# Side-chain chemistry of a minibinder against HPr

This site on the phosphocarrier protein HPr from Xenorhabdus poses a mixed chemical problem. A phenylalanine and a methionine lie among lysines, an arginine and small polar residues, so a binder has to cover a greasy patch while accommodating the charges around it. All structures and outcomes here are computational predictions, and none comes from an experiment.

Target sequence: MIEYSVVVTAPSGLHTRPSAQLCNLAKTYNGTIEIISGDKSANLKSMFKIISMGIKSGMEVTIRVEGENEEEMAQSVVELIRNIKE

Starting binder, 65 residues: AQNGKKLSPATEAKIEAIYEAFIERAEREVAERGLANPKINDEKQVEVIEEVLPEMRAEVAAVLQ

Predicted structure:
């Protein structure tokens, strides 16, 4: 299990398109990936839960990964979040 | 939760099941429309997701009443 934190820089936060991108990345992974913001958390494959969390630009989230190649997957998720432009 | 209150584990499980069901529905719709490749169909995939959001939210709201 590994955790990394990242600030959401996407101007509209983790709205529909970014949440779908995260879900699509998470589908490639057989282990567990969670996104955590404050008291809320979601499996990264659960895009509607992510959308419903209300994660806005400037918020910090924690990515928790457990499984094979968990560090590599965690870094891929963090990098995706950092590079969301819309 | 609409009131900002804690939800029971049973209520949370019902809502998570709704989220999962609508992911499967959205994925099935994407596949049926031939849009499965997100590298070339990401805008159209987002449109499908936006189409099911109101129904998903209505089901969640019904659990919360």

The binder presents two helices. Y19, F22 and I23 on the first and I49, V52, L53 and M56 on the second gather around target F48. Binder E16, E27 and D42 form salt bridges with target K49, K27 and R17, respectively. Each variant is made from the best design so far and compared with it.

## Y19T/I49W

Y19T in helix 1 and I49W in helix 2 together lower predicted affinity. Binder Y19 originally lies against target F48 and K49, and I49 against target T16, M47 and F48. The variant has no reliable placement on HPr. Lost aromatic cover and crowding by tryptophan are both plausible causes, but the pair does not separate them.

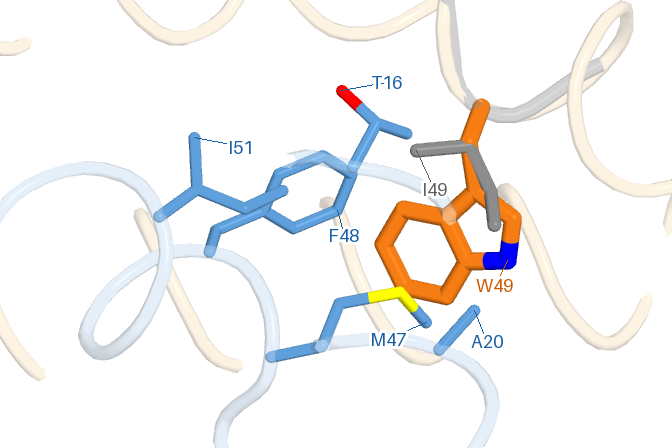
I49W, overlaid on the earlier pose near target T16, M47 and F48, with the old side chain gray, the new one orange and target residues blue. These views use one predicted model apiece and draw its polar contacts as dashes; the discussion ignores those that don't recur across predictions.

## I49L/E50Q

With I49L/E50Q, at adjacent positions in helix 2, computed binding goes down. Both original residues touch target T16, and E50 also hydrogen-bonds to it. The mutations move a branch point and remove a charge, either of which could disturb this region, though the pose is too uncertain to show how.

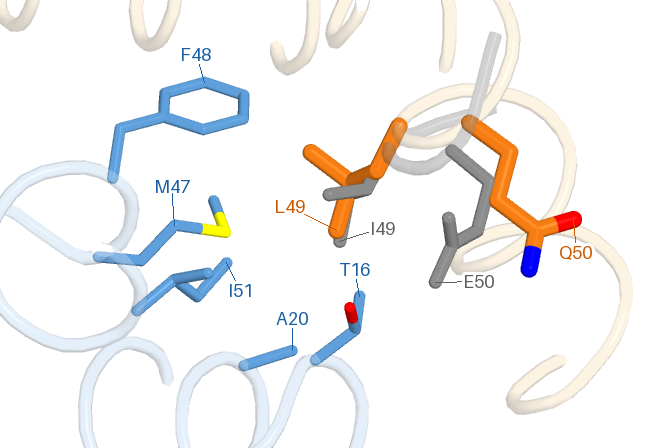
I49L/E50Q, superimposed on the earlier pose, with target T16, A20, M47, F48 and I51.

## V46G

V46G in helix 2 is inferior by the score. Valine rests against target R17, whose long side chain offers nonpolar surface as well as charge. The variant yields no dependable pose, but glycine has no side chain to supply that packing and also tends to destabilize helices.

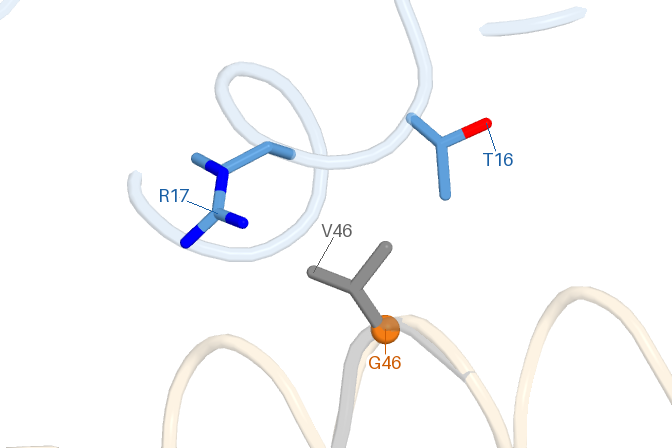
V46G, placed on the earlier pose beside target T16 and R17.

## E27K

The predicted effect of E27K, a charge reversal in helix 1, is negative. The binder's glutamate forms a salt bridge with target K27, and lysine would bring like charges together instead. Repulsion is a reasonable inference, although the new complex is not modelled with confidence.

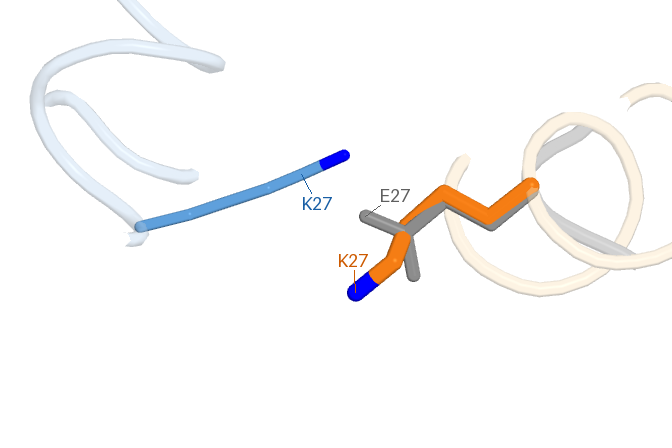
Binder mutation E27K, overlaid on the earlier pose, with the target's own K27.

## I49D

The modelled interface deteriorates with I49D. The helix 2 isoleucine fits against target T16, M47 and F48, a largely nonpolar setting. No trustworthy contacts emerge for aspartate, but burying its carboxylate here would probably strip away water without supplying a compensating charge.

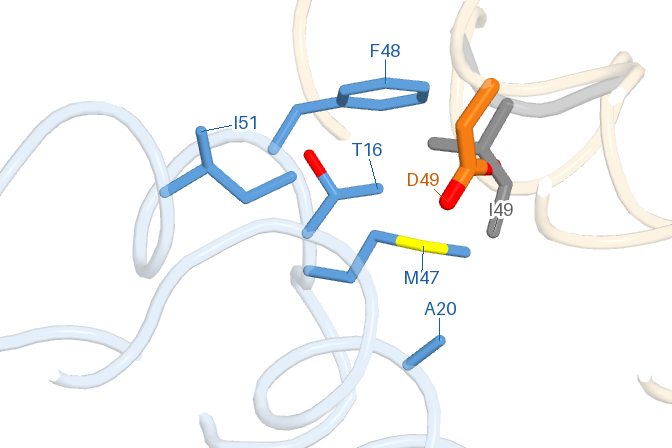
I49D, set on the earlier pose among target T16, A20, M47, F48 and I51.

## M56L

Predicted affinity is lower for M56L, farther along helix 2. Methionine contacts target F48, and its flexible, unbranched chain may follow the ring in a way that the shorter, forked leucine cannot. The variant's placement is too doubtful to confirm this.

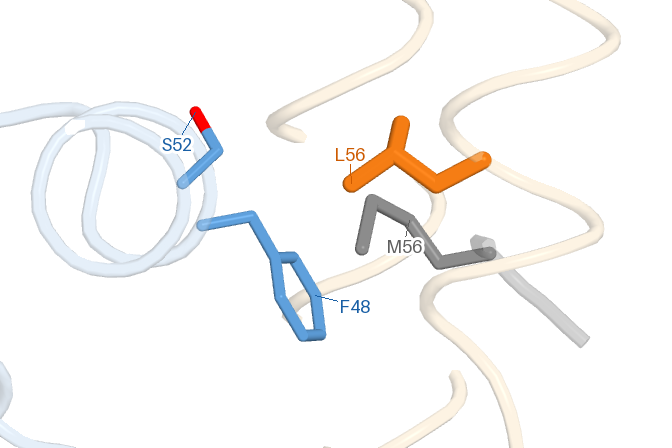
M56L with target F48 and S52.

## I49L

On its own, I49L makes computed binding go down, so this mutation is unfavorable even without E50Q. Leucine matches isoleucine in size and hydrophobicity, yet the packing on target T16, M47 and F48 gives way to an uncertain pose. Shape therefore appears to matter as well as nonpolar character. The starting sequence remains the best design so far.

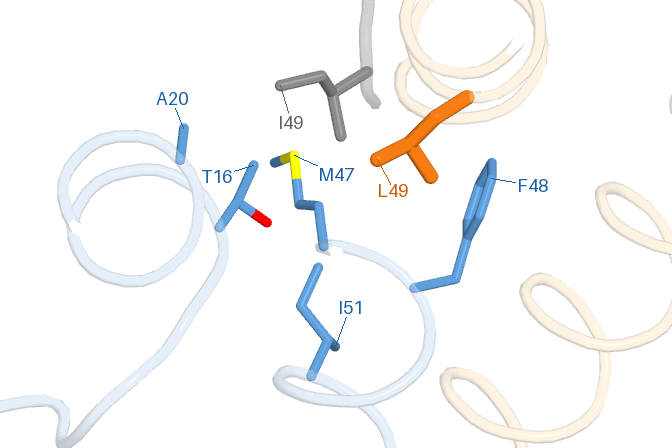
I49L with target T16, A20, M47, F48 and I51.

## F22S/I23D

F22S/I23D in helix 1 is far superior by the score, and both mutations are carried forward. Binder S22 still touches target F48, as phenylalanine does before it. D23 keeps isoleucine's contacts with target S46 and F48 and adds hydrogen bonds to the backbone of target M47 and F48. Elsewhere, binder E50 loses its hydrogen bond to target T16.

Target M47 and F48 begin a helix, where free backbone NH groups suit a carboxylate. Aspartate may cap that helix, and serine may relieve crowding around F48, but neither mutation can be credited alone.

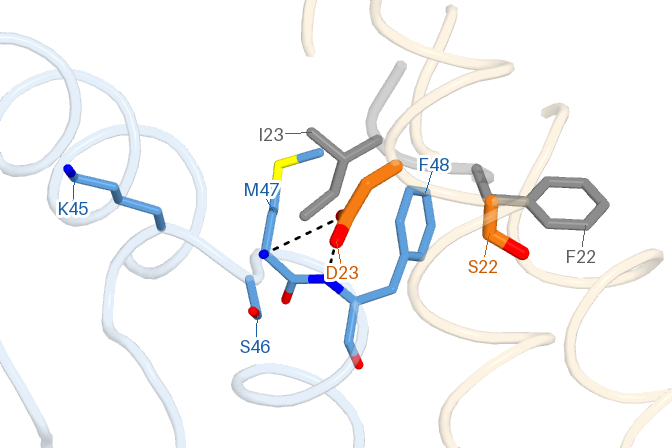
F22S/I23D with target K45, S46, M47 and F48.

## D23L

D23L leaves predicted affinity about the same, and aspartate is retained. Leucine gives up the backbone hydrogen bonds and the contact with target S46, lying instead against target M47 and F48, while binder L53 gains contact with target I51. Nonpolar packing apparently can stand in for the hydrogen bonds, which cautions against attributing the whole F22S/I23D gain to them.

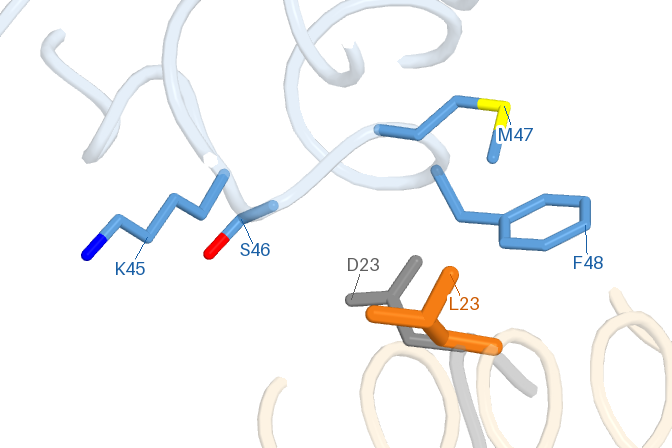
D23L beside target K45, S46, M47 and F48.

## D23V

At the same helix 1 position, D23V has a negative predicted effect. Valine touches only target F48, with no hydrogen bonds. Binder L53 again reaches target I51, so that contact is not sufficient compensation. Shorter than leucine and branched close to the backbone, valine seems unable to replace aspartate's bonds with packing on target M47.

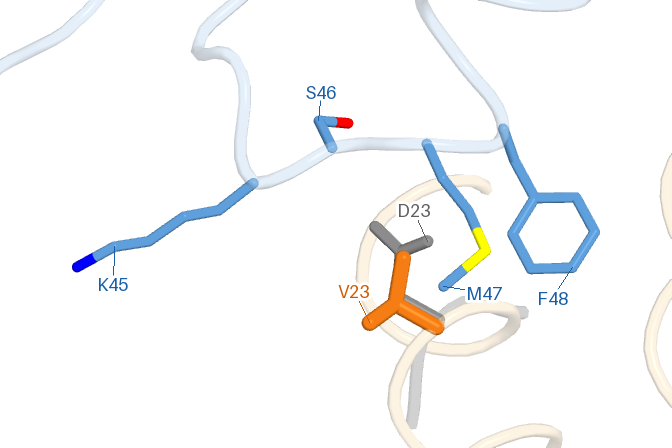
D23V near the target segment from K45 to F48.

## A1S

Computed binding goes up with A1S, and the mutation joins the best design so far. This residue sits in the binder's N-terminal loop, where neither alanine nor serine makes a persistent contact with HPr. The contacts do not explain the gain.

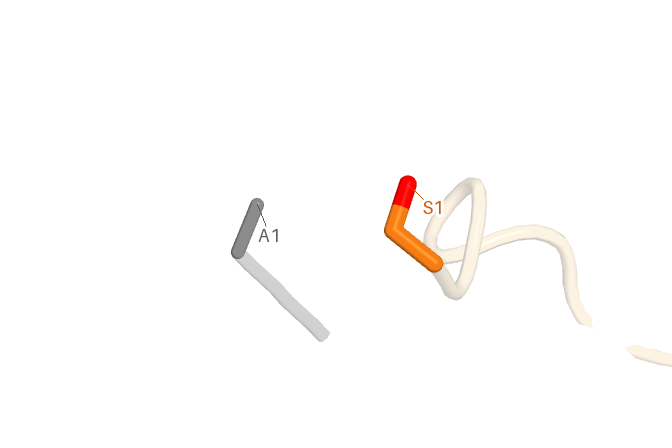
A1S, with the old binder overlaid on the new pose and no target residue near enough to draw.

## D42L

D42L in helix 2 improves the modelled interface and is kept. Although D42 forms a salt bridge with target R17 in the starting design, it only grazes that residue in the best design so far. Leucine settles against target R17 and Q21. Binder V46 also gains contact with target T16, and Y19 regains contact with target F48.

The methylene groups of arginine and glutamine probably offer leucine more than a loosely engaged aspartate gets from the nearby charge.

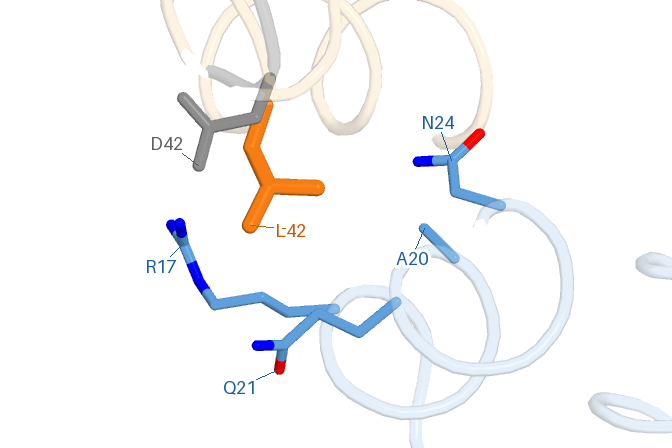
D42L with target R17, A20, Q21 and N24.

## D23A/L53F

Predicted affinity is much lower for D23A/L53F, which alters both helices. Alanine keeps a contact with target F48 but loses target S46 and the backbone hydrogen bonds. Phenylalanine at binder position 53 retains target F48 and adds I51. The D23V result makes the short residue at 23 a likely contributor, although the larger ring at 53 may carry its own cost.

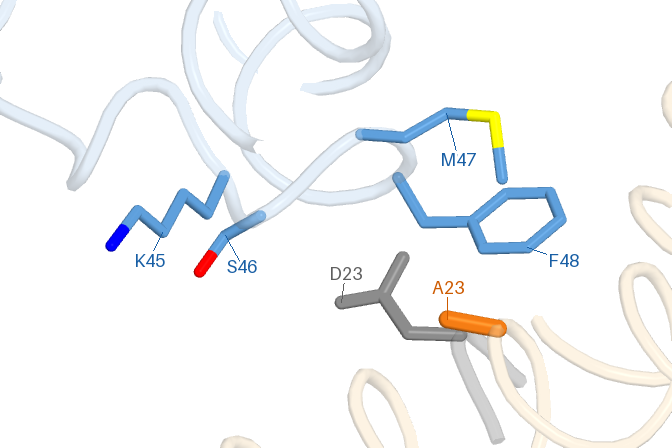
D23A with target K45, S46, M47 and F48.

## E16Q

Computed binding is essentially unchanged by E16Q in helix 1, so glutamate stays. Its packing and salt bridge with target K49 are replaced by a hydrogen bond from glutamine to the same lysine. A neutral polar partner appears to serve about as well as a charged one here.

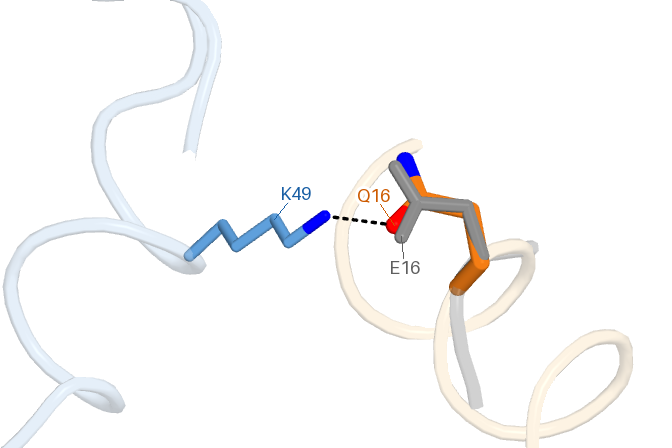
E16Q beside target K49.

## D23W

With D23W, the modelled interface deteriorates sharply. Tryptophan contacts target M47 and F48 and extends to target C23, but the backbone hydrogen bonds and the S46 contact disappear. Since leucine loses those without penalty, the likelier problem is the bulk of the indole, which may keep the binder from seating well.

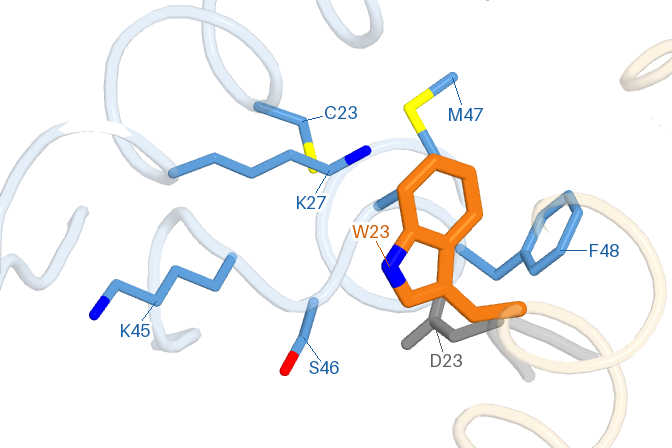
Binder mutation D23W with target C23, K27, K45, S46, M47 and F48.

## M56W

M56W in helix 2 is inferior by the score, and methionine is retained. Tryptophan keeps the contact with target F48 and adds I51 and S52. Binder D23 gains a hydrogen bond to target S46, and L42 reaches target A20. However, binder Y19, D23 and A26 all lose their packing on target F48. The large ring seems to shift the interface, gaining peripheral contacts at the expense of the fit around the phenylalanine.

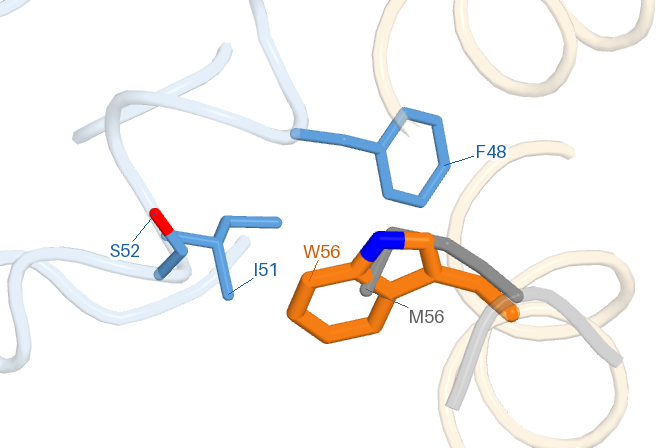
M56W with target F48, I51 and S52.

## The best design and what this target wants

The best design overall carries A1S/F22S/I23D/D42L. Its predicted affinity is far higher than that of the start, and its interface is modelled with confidence.

Final sequence: SQNGKKLSPATEAKIEAIYEASDERAEREVAERGLANPKINLEKQVEVIEEVLPEMRAEVAAVLQ

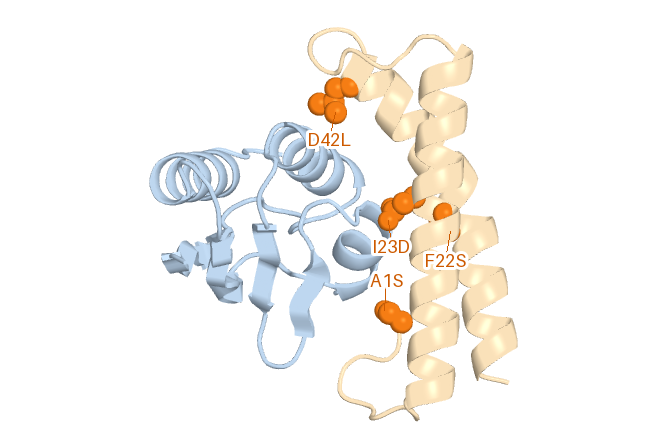
The whole final complex, with HPr pale blue, the binder pale orange and side chains that differ from the start as orange spheres.

The predictions favor a close, uncrowded enclosure of target F48, formed by binder Y19, S22, D23 and A26 on helix 1 and I49, V52, L53 and M56 on helix 2. At binder position 49, isoleucine is preferred to leucine or aspartate, and at 56, methionine to leucine or tryptophan. With serine at 22, position 23 favors a medium-sized side chain that engages both target M47 and F48, either aspartate through the backbone or leucine through packing. Valine and especially tryptophan do less well there.

Around this core, the predictions favor nonpolar packing on target R17 from binder L42 and V46, glutamate at binder position 27 facing target K27, and either glutamate or glutamine at 16 facing target K49. Serine at the binder's N-terminus is also favored, for no evident structural reason. They argue against a positive charge opposite target K27, glycine at binder position 46, and bulk that adds contacts while loosening the fit around target F48.